# Designing a nanobody against a four helix bundle protein

The target is a four helix bundle protein from Bacteria candidate phyla.

Target sequence: MAQIVTYRDLVVWQRSVEMVVAIYSLTELFPTAERYGLTAQMRRAAVSVPSNIAEGRRRGSRKEYRQFMLIAYGSGAELETQIEIAKRLSFGDSEHFDKAESLLSEVMRMLNKVLSILRS

Starting nanobody, numbered sequentially along the chain: EVQLVESGGGLVQAGGSLRLSCAASGFTLSTGLSGWYRQAPGKQRVVVASIYDDGLTGYPDSVKGRFTISRDNAKNTVYLQMNSLKPEDTAVYYCAKQDDEDPKEYHWGQGTQVTVSS

Here is the predicted structure of the unmutated complex.
């Protein structure tokens, strides 16, 4: 029996929300001076990932769904760069970086696969 | 035409293991996205494992490390190996396959009951 599923039924969405939580925990360790700088930028990029997955899932066409997955993927790549910058500035600690990077890597692999499936 | 049939459910003691099978007919499981879901009494259905056409898998934290999804393309069958079972894992387990043409539409089996006693 065929049924419409929501974004909540997607493992990639669930893992991306957990990744956001990990980014918030990591950026809590950042200097207060970064409140409106790197902290805000990283939180925005992180939140954008599950937000665009959810938006794409609600759109009607395969092409629109793929477009939002592309935006989510791009936000993930932005976040990867921001994590590298934070590491080189010694913001945070290895435990929080490892958790955030592991979750983000997992999400990015799943997004890449979803994009591959949606081609055409 | 399109069918998914789950099997392998049953009653098991906490700490035990079960292996669920989902055989497909009328379409192939080697394309797109397949997964296992569960629904406990009075609760919403939730995903517990997914597998993509290239073998990439995903799990929520609640089962990660305990459950393993796999697929045998020659048998057109998807499996869920469940280890270290807990009473909280008691549910009807469904397999599902994302439609090849409409990614919002999934095809579902009828489910198999798993009961984990304490």
């Amino acid at each position: 029996m065929a049924q419409i599923v929501t974004y909540r039924d997607l493992v990639v969405w669930q893992r991306s929300v957990e990744m956001v939580v990990a980014i918030y925990s990591l950026t809590e360790l950042f200097p207060t001076a970064e409140r409106y700088g790197l902290t805000a930028q990283m939180r925005r990029a992180a939140v954008s990932v599950p937000s665009n997955i959810a938006e794409g899932r609600r759109r009607g066409s395969r092409k629109e769904y793929r477009q939002f997955m592309l935006i989510a993927y791009g936000s993930g790549a932005e976040l990867e760069t921001q994590i590298e910058i934070a590491k080189r500035l010694s913001f945070g600690d290895s435990e929080h970086f490892d958790k955030a990077e592991s979750l983000l890597s997992e999400v990015m692999r799943m997004l890449n696969k979803v994009l591959s499936i949606l081609r055409s | 035409e399109v069918q998914l049939v789950e099997s392998g459910g049953g009653l098991v003691q906490a700490g035990g293991s079960l292996r669920l099978s989902c055989a497909a007919s009328g379409f192939t499981l080697s394309t797109g996205l397949s997964g296992w879901y569960r629904q406990a009494p009075g609760k919403q259905r939730v995903v517990v494992a997914s597998i993509y056409d290239d073998g990439l898998t995903g799990y929520p934290d609640s089962v990660k490390g305990r459950f393993t999804i796999s697929r045998d393309n020659a048998k057109n069958t998807v499996y869920l190996q469940m280890n270290s079972l807990k009473p909280e894992d008691t549910a009807v387990y469904y397999c599902a396959k994302q439609d090849d043409e409409d990614p919002k539409e999934y095809h579902w089996g009828q489910g198999t009951q798993v009961t984990v006693s304490s």

All structures and binding outcomes here are computed predictions, with nothing measured by experiment.

## CDR2 and CDR3 at the target surface

The first mutant, with tyrosine in place of the nanobody's Asp53 in CDR2, is predicted to weaken binding sharply. Asp53 forms a salt bridge with target Lys113, and the mutant cannot be placed reliably on the target. Trading a complementary charge for a bulky neutral ring is the likely cause. The starting nanobody remains the working design.

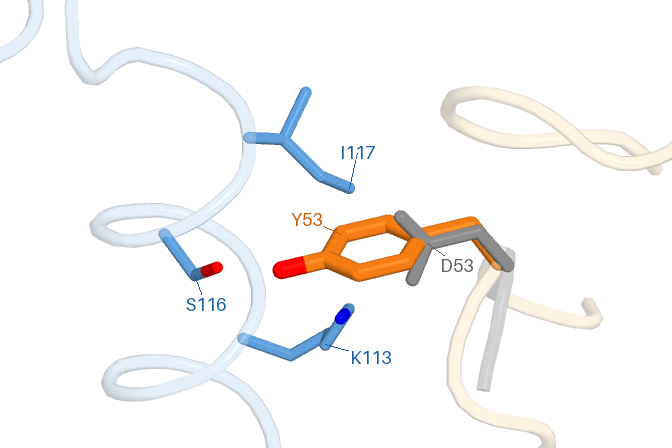
Tyrosine (orange) in place of Asp53 (gray), overlaid on the earlier pose, with target Lys113, Ser116 and Ile117 in blue. Here and below, any dashes link polar atoms that lie close in one sampled model; only those that persist from model to model count as bonds in the text.

Leucine in place of Glu105, in CDR3, is predicted to strengthen binding. The glutamate touches Ala2 on the target's N-terminal strand, whereas leucine lies along Ala2, Gln3 and Ile4. These target side chains offer no charge to pair with, so a hydrophobic partner probably suits them better. Leu105 enters the working design.

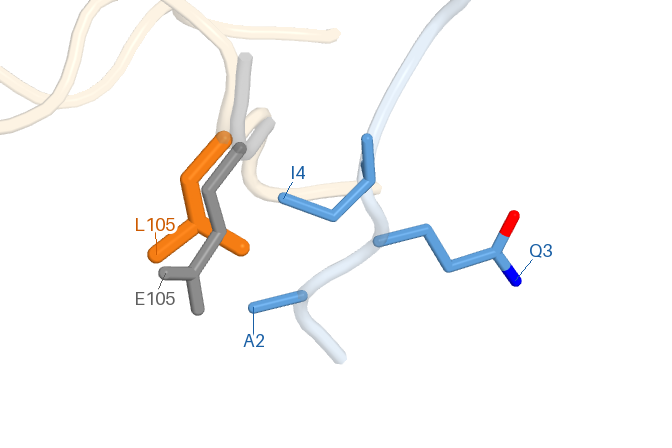
Leucine in place of Glu105, beside target Ala2, Gln3 and Ile4.

With arginine in place of Ser50 in CDR2, predicted binding is much weaker. The small serine rests against target Val11, while the arginine mutant has no dependable bound structure. A long, charged side chain may be hard to fit beside that nonpolar residue, and Ser50 stays.

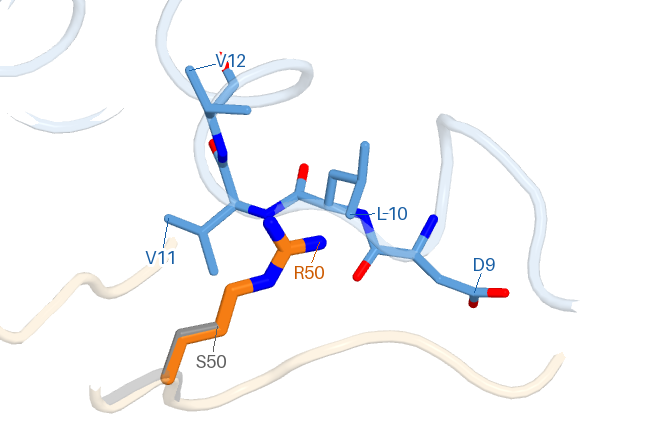
Arginine in place of Ser50, overlaid on the earlier pose, with target Asp9, Leu10, Val11 and Val12.

Putting proline in place of Lys104 in CDR3 is predicted to strengthen binding. The lysine contacts target Ile4 and Arg57 and hydrogen-bonds to the backbone of target Arg59 and Gly60. Proline rests against target Arg57 and Tyr65 and is modelled as keeping the main-chain link to Val5, while the nanobody's Pro103 loses a backbone hydrogen bond to Arg57. Removing a positive charge from among the target's arginines may outweigh the lost bonds. Pro104 is carried forward.

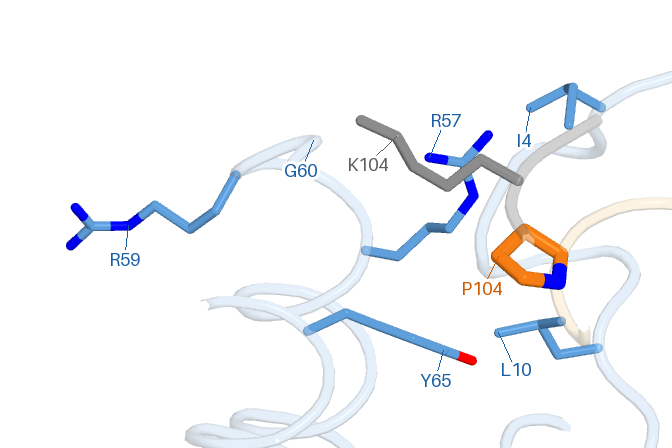
Proline in place of Lys104, among target Ile4, Arg57, Arg59, Gly60 and Tyr65.

## Around the target's Arg15 and Glu106

The next mutant has tryptophan in place of Leu56 in CDR2 and aspartate in place of Glu101 in CDR3, a pair predicted to weaken binding greatly. Leu56 lies against target Arg109, and tryptophan reaches Glu106 as well. Glu101 has a backbone hydrogen bond with target Arg62, but aspartate finds no lasting partner, and the nanobody's Leu105 loses touch with target Ala2. Either mutation could be responsible, and neither is kept.

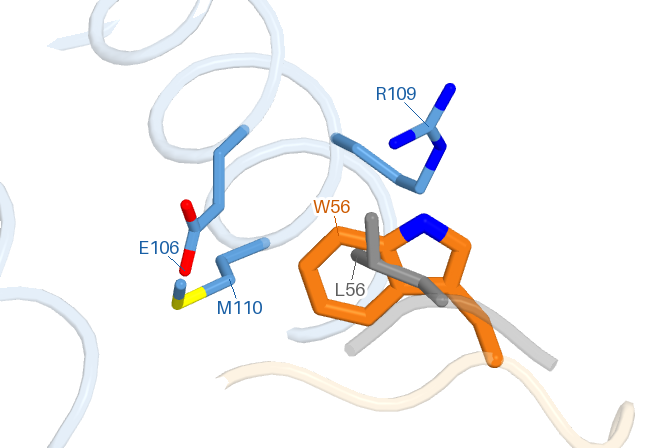
Tryptophan in place of Leu56, with target Glu106, Arg109 and Met110.

Lysine in place of Tyr59 in CDR2, combined with valine in place of Leu105, is predicted to weaken binding severely. In the working design, Tyr59 has a backbone hydrogen bond with target Arg15 and Leu105 covers the target's N-terminal strand. The mutant's placement is too uncertain to show new contacts. Lysine might repel Arg15, or valine might be too short, but the effects cannot be separated. Both are dropped.

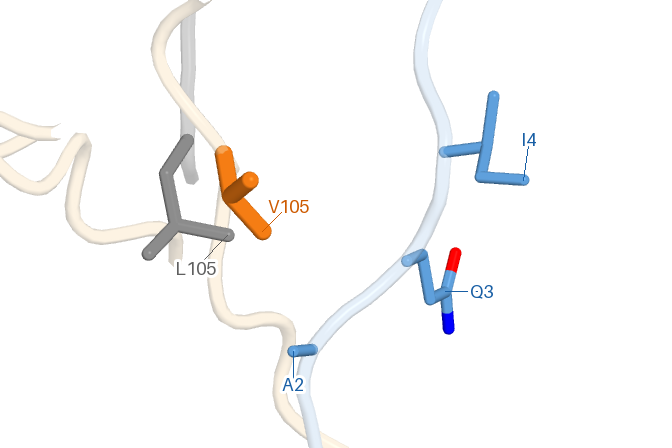
Valine in place of Leu105, near target Ala2, Gln3 and Ile4.

When isoleucine stands in place of Gly58 in CDR2, predicted binding weakens a great deal. Glycine only grazes target Arg15 and Glu106, whereas isoleucine presses against Glu106 and Met110. Added contact need not help: a branched side chain may crowd a spot where the two proteins already come close. Gly58 is retained.

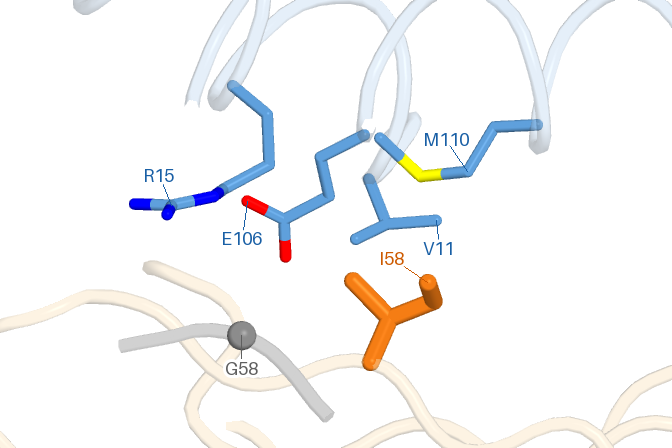
Isoleucine in place of Gly58, with target Val11, Arg15, Glu106 and Met110.

Glutamate in place of Tyr59, together with isoleucine in place of Tyr106 in CDR3, is predicted to weaken binding substantially. Position 59 keeps its backbone bond with target Arg15. Isoleucine preserves the backbone pairing with target Gln3 and the contact with Val5, and picks up Asp9, but loses the tyrosine's contact with Leu10 and its hydrogen bond to the Val11 backbone.

The neighbours shift too. The nanobody's Asp100 meets target Ile117, and its Asp102 gains a salt bridge with target Arg62 and contact with Leu118. Meanwhile its Glu101 and Trp108 let go of target Arg62 and Val5, respectively. Loss of the Tyr106 ring and hydroxyl is a plausible cause, though it is not isolated here. Neither mutation goes forward.

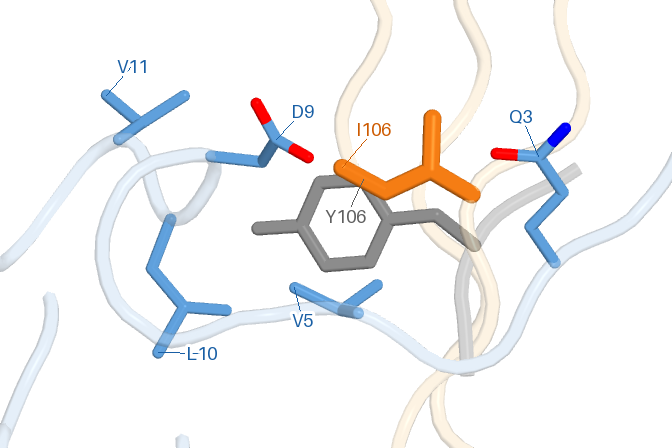
Isoleucine in place of Tyr106, with target Gln3, Val5, Asp9, Leu10 and Val11.

Tyrosine in place of Gly58 gives far weaker predicted binding. The ring leans on target Arg15 and Glu106, which glycine scarcely reaches. It may wedge the surfaces apart or shield these charged groups from water, and the working design is unchanged.

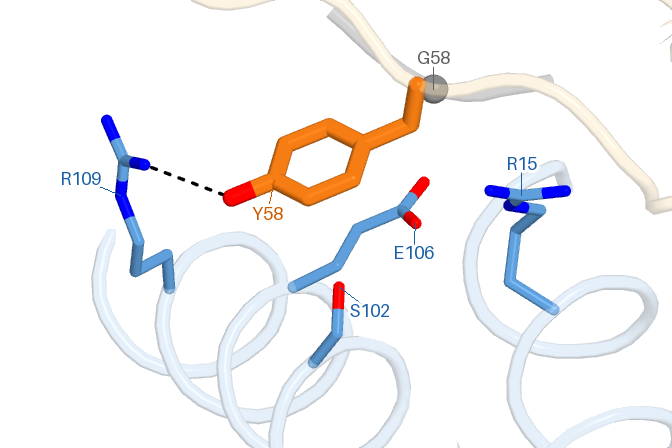
Tyrosine in place of Gly58, with target Arg15, Ser102, Glu106 and Arg109.

Valine in place of Gly58 is predicted to weaken binding heavily as well. It makes real contact with target Arg15 and Met110, yet even this smaller side chain is costly. Taken with isoleucine and tyrosine, it suggests that the site lacks room or needs a backbone shape that glycine adopts easily. Glycine stays.

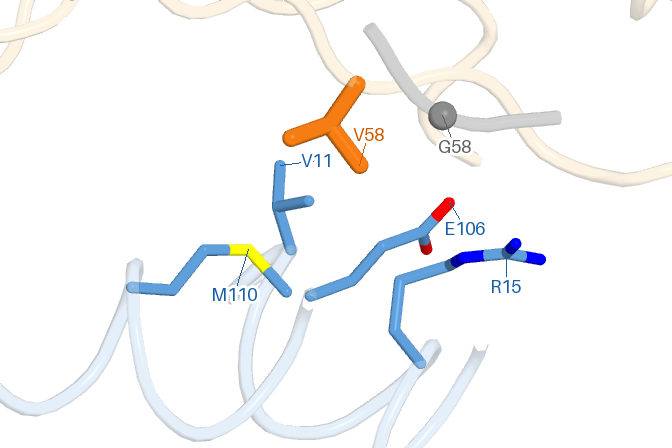
Valine in place of Gly58, with target Val11, Arg15, Glu106 and Met110.

## CDR3 along the target's N-terminal strand

Tyrosine in place of Leu105 leaves predicted binding about the same. The ring covers target Gln3 and Ile4 but gives up the leucine's contact with Ala2. This spot seems to accept an aromatic side chain as readily as an aliphatic one. The working design keeps leucine.

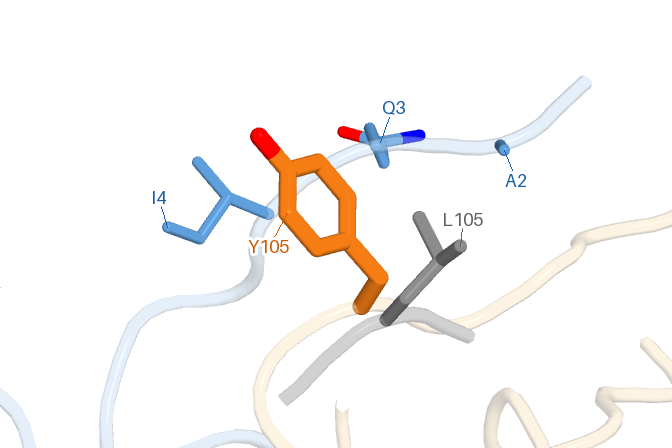
Tyrosine in place of Leu105, beside target Ala2, Gln3 and Ile4.

A mutant with leucine in place of Pro104 and glutamate in place of Leu105 shows essentially no change in predicted binding. Leu104 still lies against target Arg57 and Tyr65, with a backbone hydrogen bond to Arg57 replacing the one to Val5. Glu105 leaves the target strand for a salt bridge with Arg57. The nanobody's Tyr106 gains contact with target Val11, while its Trp108 loses target Val5. The salt bridge may offset the lost strand contacts, so the cost of Glu105 could depend on its neighbour. The pair is not adopted.

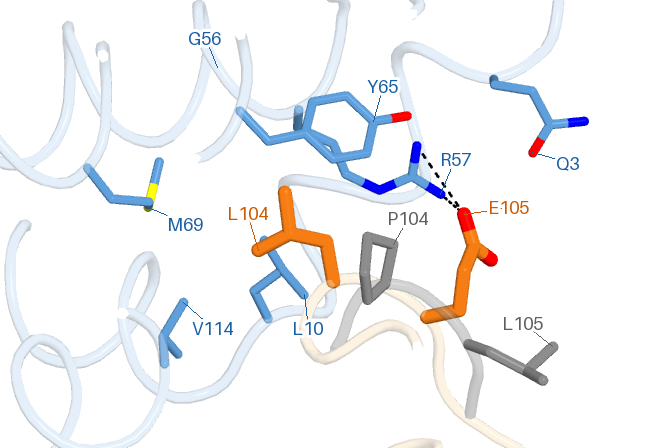
Leucine in place of Pro104 and glutamate in place of Leu105, with target Gln3, Leu10, Arg57 and Tyr65.

Glycine in place of Tyr52 in CDR2, along with aspartate in place of Leu105, is predicted to weaken binding drastically. Tyr52 normally rests on target Met110 and Lys113, and Leu105 on the N-terminal strand, but no trustworthy complex emerges for this mutant. Stripping nonpolar surface from both sites may be too much, although the share of each mutation is unknown. Both are set aside.

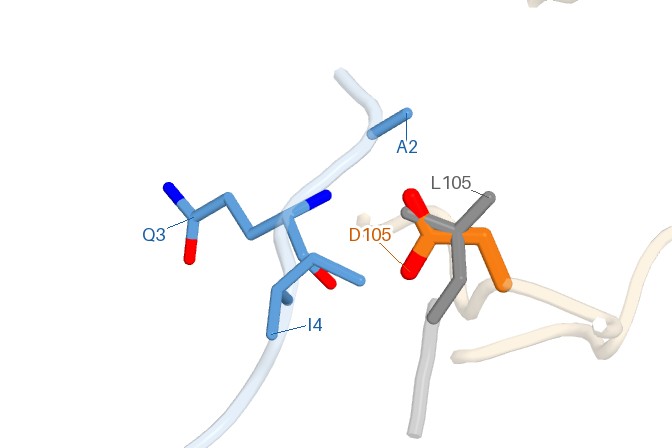
Aspartate in place of Leu105, overlaid on the earlier pose, with target Ala2, Gln3 and Ile4.

Phenylalanine in place of Leu33 in CDR1, along with glutamine in place of Pro104, is predicted to strengthen binding greatly. Phenylalanine contacts target Val11, as leucine does. Glutamine keeps the backbone bond with target Val5 and the contacts with Arg57 and Tyr65, while also reaching Ile4 and hydrogen-bonding to Arg57. Elsewhere, the nanobody's Leu56 meets target Glu106, and its Asp61 gains a backbone hydrogen bond with target Glu18.

A neutral amide can engage arginine without the repulsion a lysine brings, and the larger ring may cover Val11 more fully. The gain belongs to the pair, since neither is tested alone, and both join the working design.

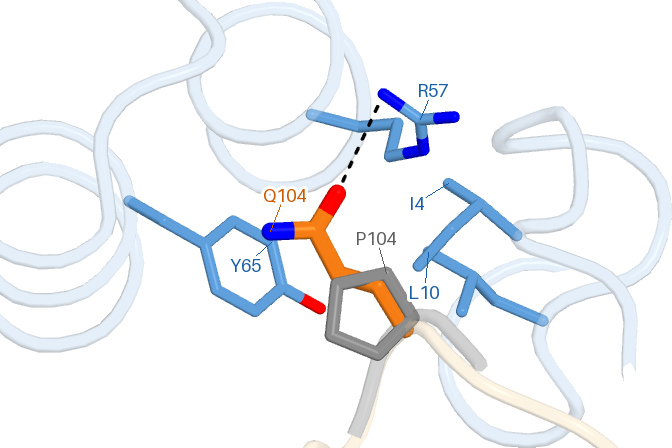
Glutamine in place of Pro104, with target Ile4, Leu10, Arg57 and Tyr65.

With arginine in place of His107 in CDR3, predicted binding holds roughly steady. Histidine just brushes target Met1 and Ala2, and arginine settles against Ala2. Its charge finds no partner, which may be why the closer contact brings no benefit. His107 remains.

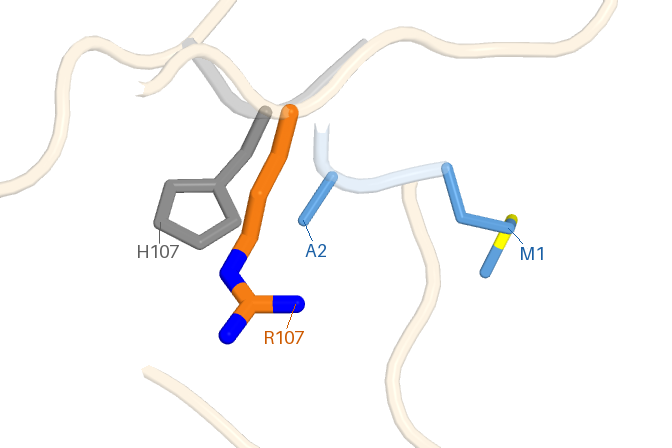
Arginine in place of His107, near target Met1 and Ala2.

## CDR2 against the target's Met110

Glutamine in place of Tyr52 makes little difference to predicted binding. It keeps the tyrosine's contact with target Met110 but not with Lys113, and the nanobody's Asp54 loses its salt bridge to that lysine. The contacts do not explain why these losses cost so little. Tyr52 is kept.

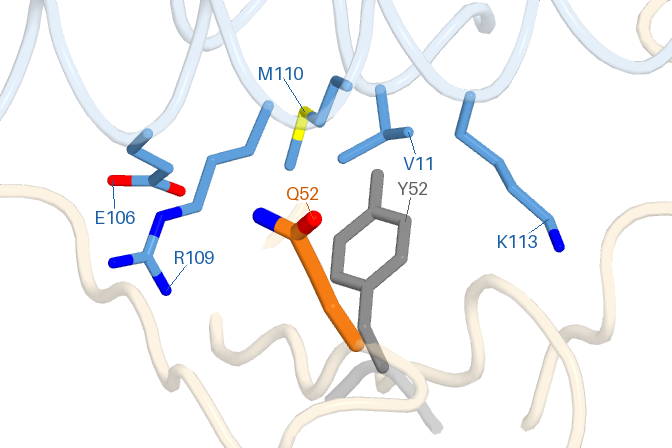
Glutamine in place of Tyr52, with target Val11, Glu106, Arg109, Met110 and Lys113.

Leucine in place of Tyr52 is predicted to leave binding much as it is. Leucine touches target Arg109 and Met110, and both the Lys113 contact and the bridge from the nanobody's Asp54 to Lys113 again disappear. Reaching Met110 may matter more here than having a ring. The mutation is not carried forward.

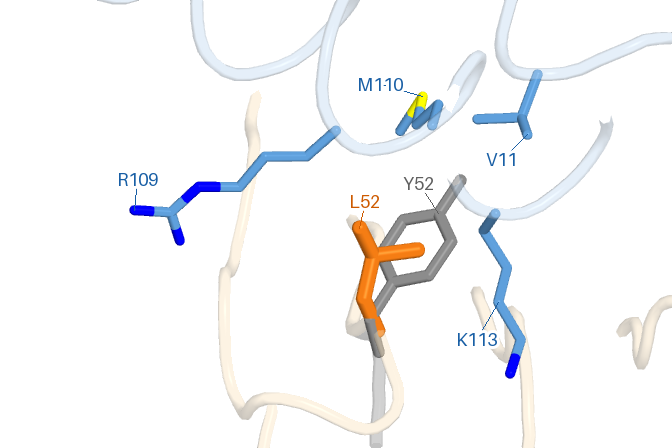
Leucine in place of Tyr52, with target Val11, Arg109, Met110 and Lys113.

## The interface as a whole

The best design overall has phenylalanine in place of Leu33, glutamine in place of Lys104 and leucine in place of Glu105. It is predicted to bind far more strongly than the starting nanobody, and its interface is modelled with confidence.

Final sequence: EVQLVESGGGLVQAGGSLRLSCAASGFTLSTGFSGWYRQAPGKQRVVVASIYDDGLTGYPDSVKGRFTISRDNAKNTVYLQMNSLKPEDTAVYYCAKQDDEDPQLYHWGQGTQVTVSS

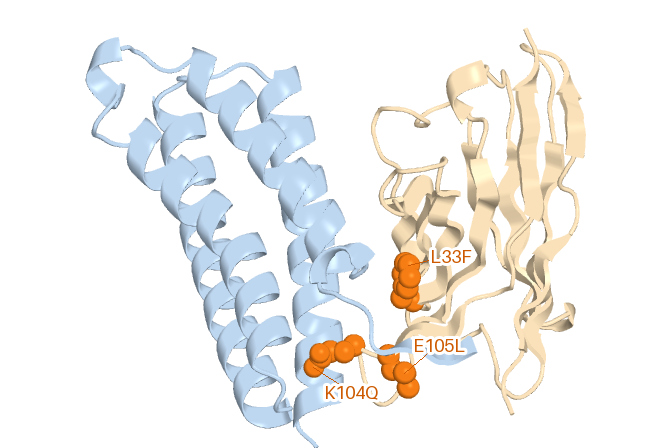
The final complex, with the target pale blue, the nanobody pale orange and the side chains that differ from the start as orange spheres.

The predictions favor a binder whose residues 104, 106 and 108 pair their backbones with the target's N-terminal segment. At 104, uncharged side chains fare better than lysine beside target Arg57, and the best result combines glutamine there with Phe33 against target Val11. Position 105 suits a large, mostly nonpolar side chain such as leucine or tyrosine. Tyr106 appears worth keeping, though the evidence comes from a double mutant.

In CDR2, the predictions favor aspartate at 53 to pair with target Lys113, and a side chain at 52 that reaches target Met110, whether tyrosine, glutamine or leucine. They also favor keeping the small Ser50 and Gly58. The clearest changes to avoid are tyrosine at 53, arginine at 50, and branched or aromatic side chains at 58, even when these add contact with the target.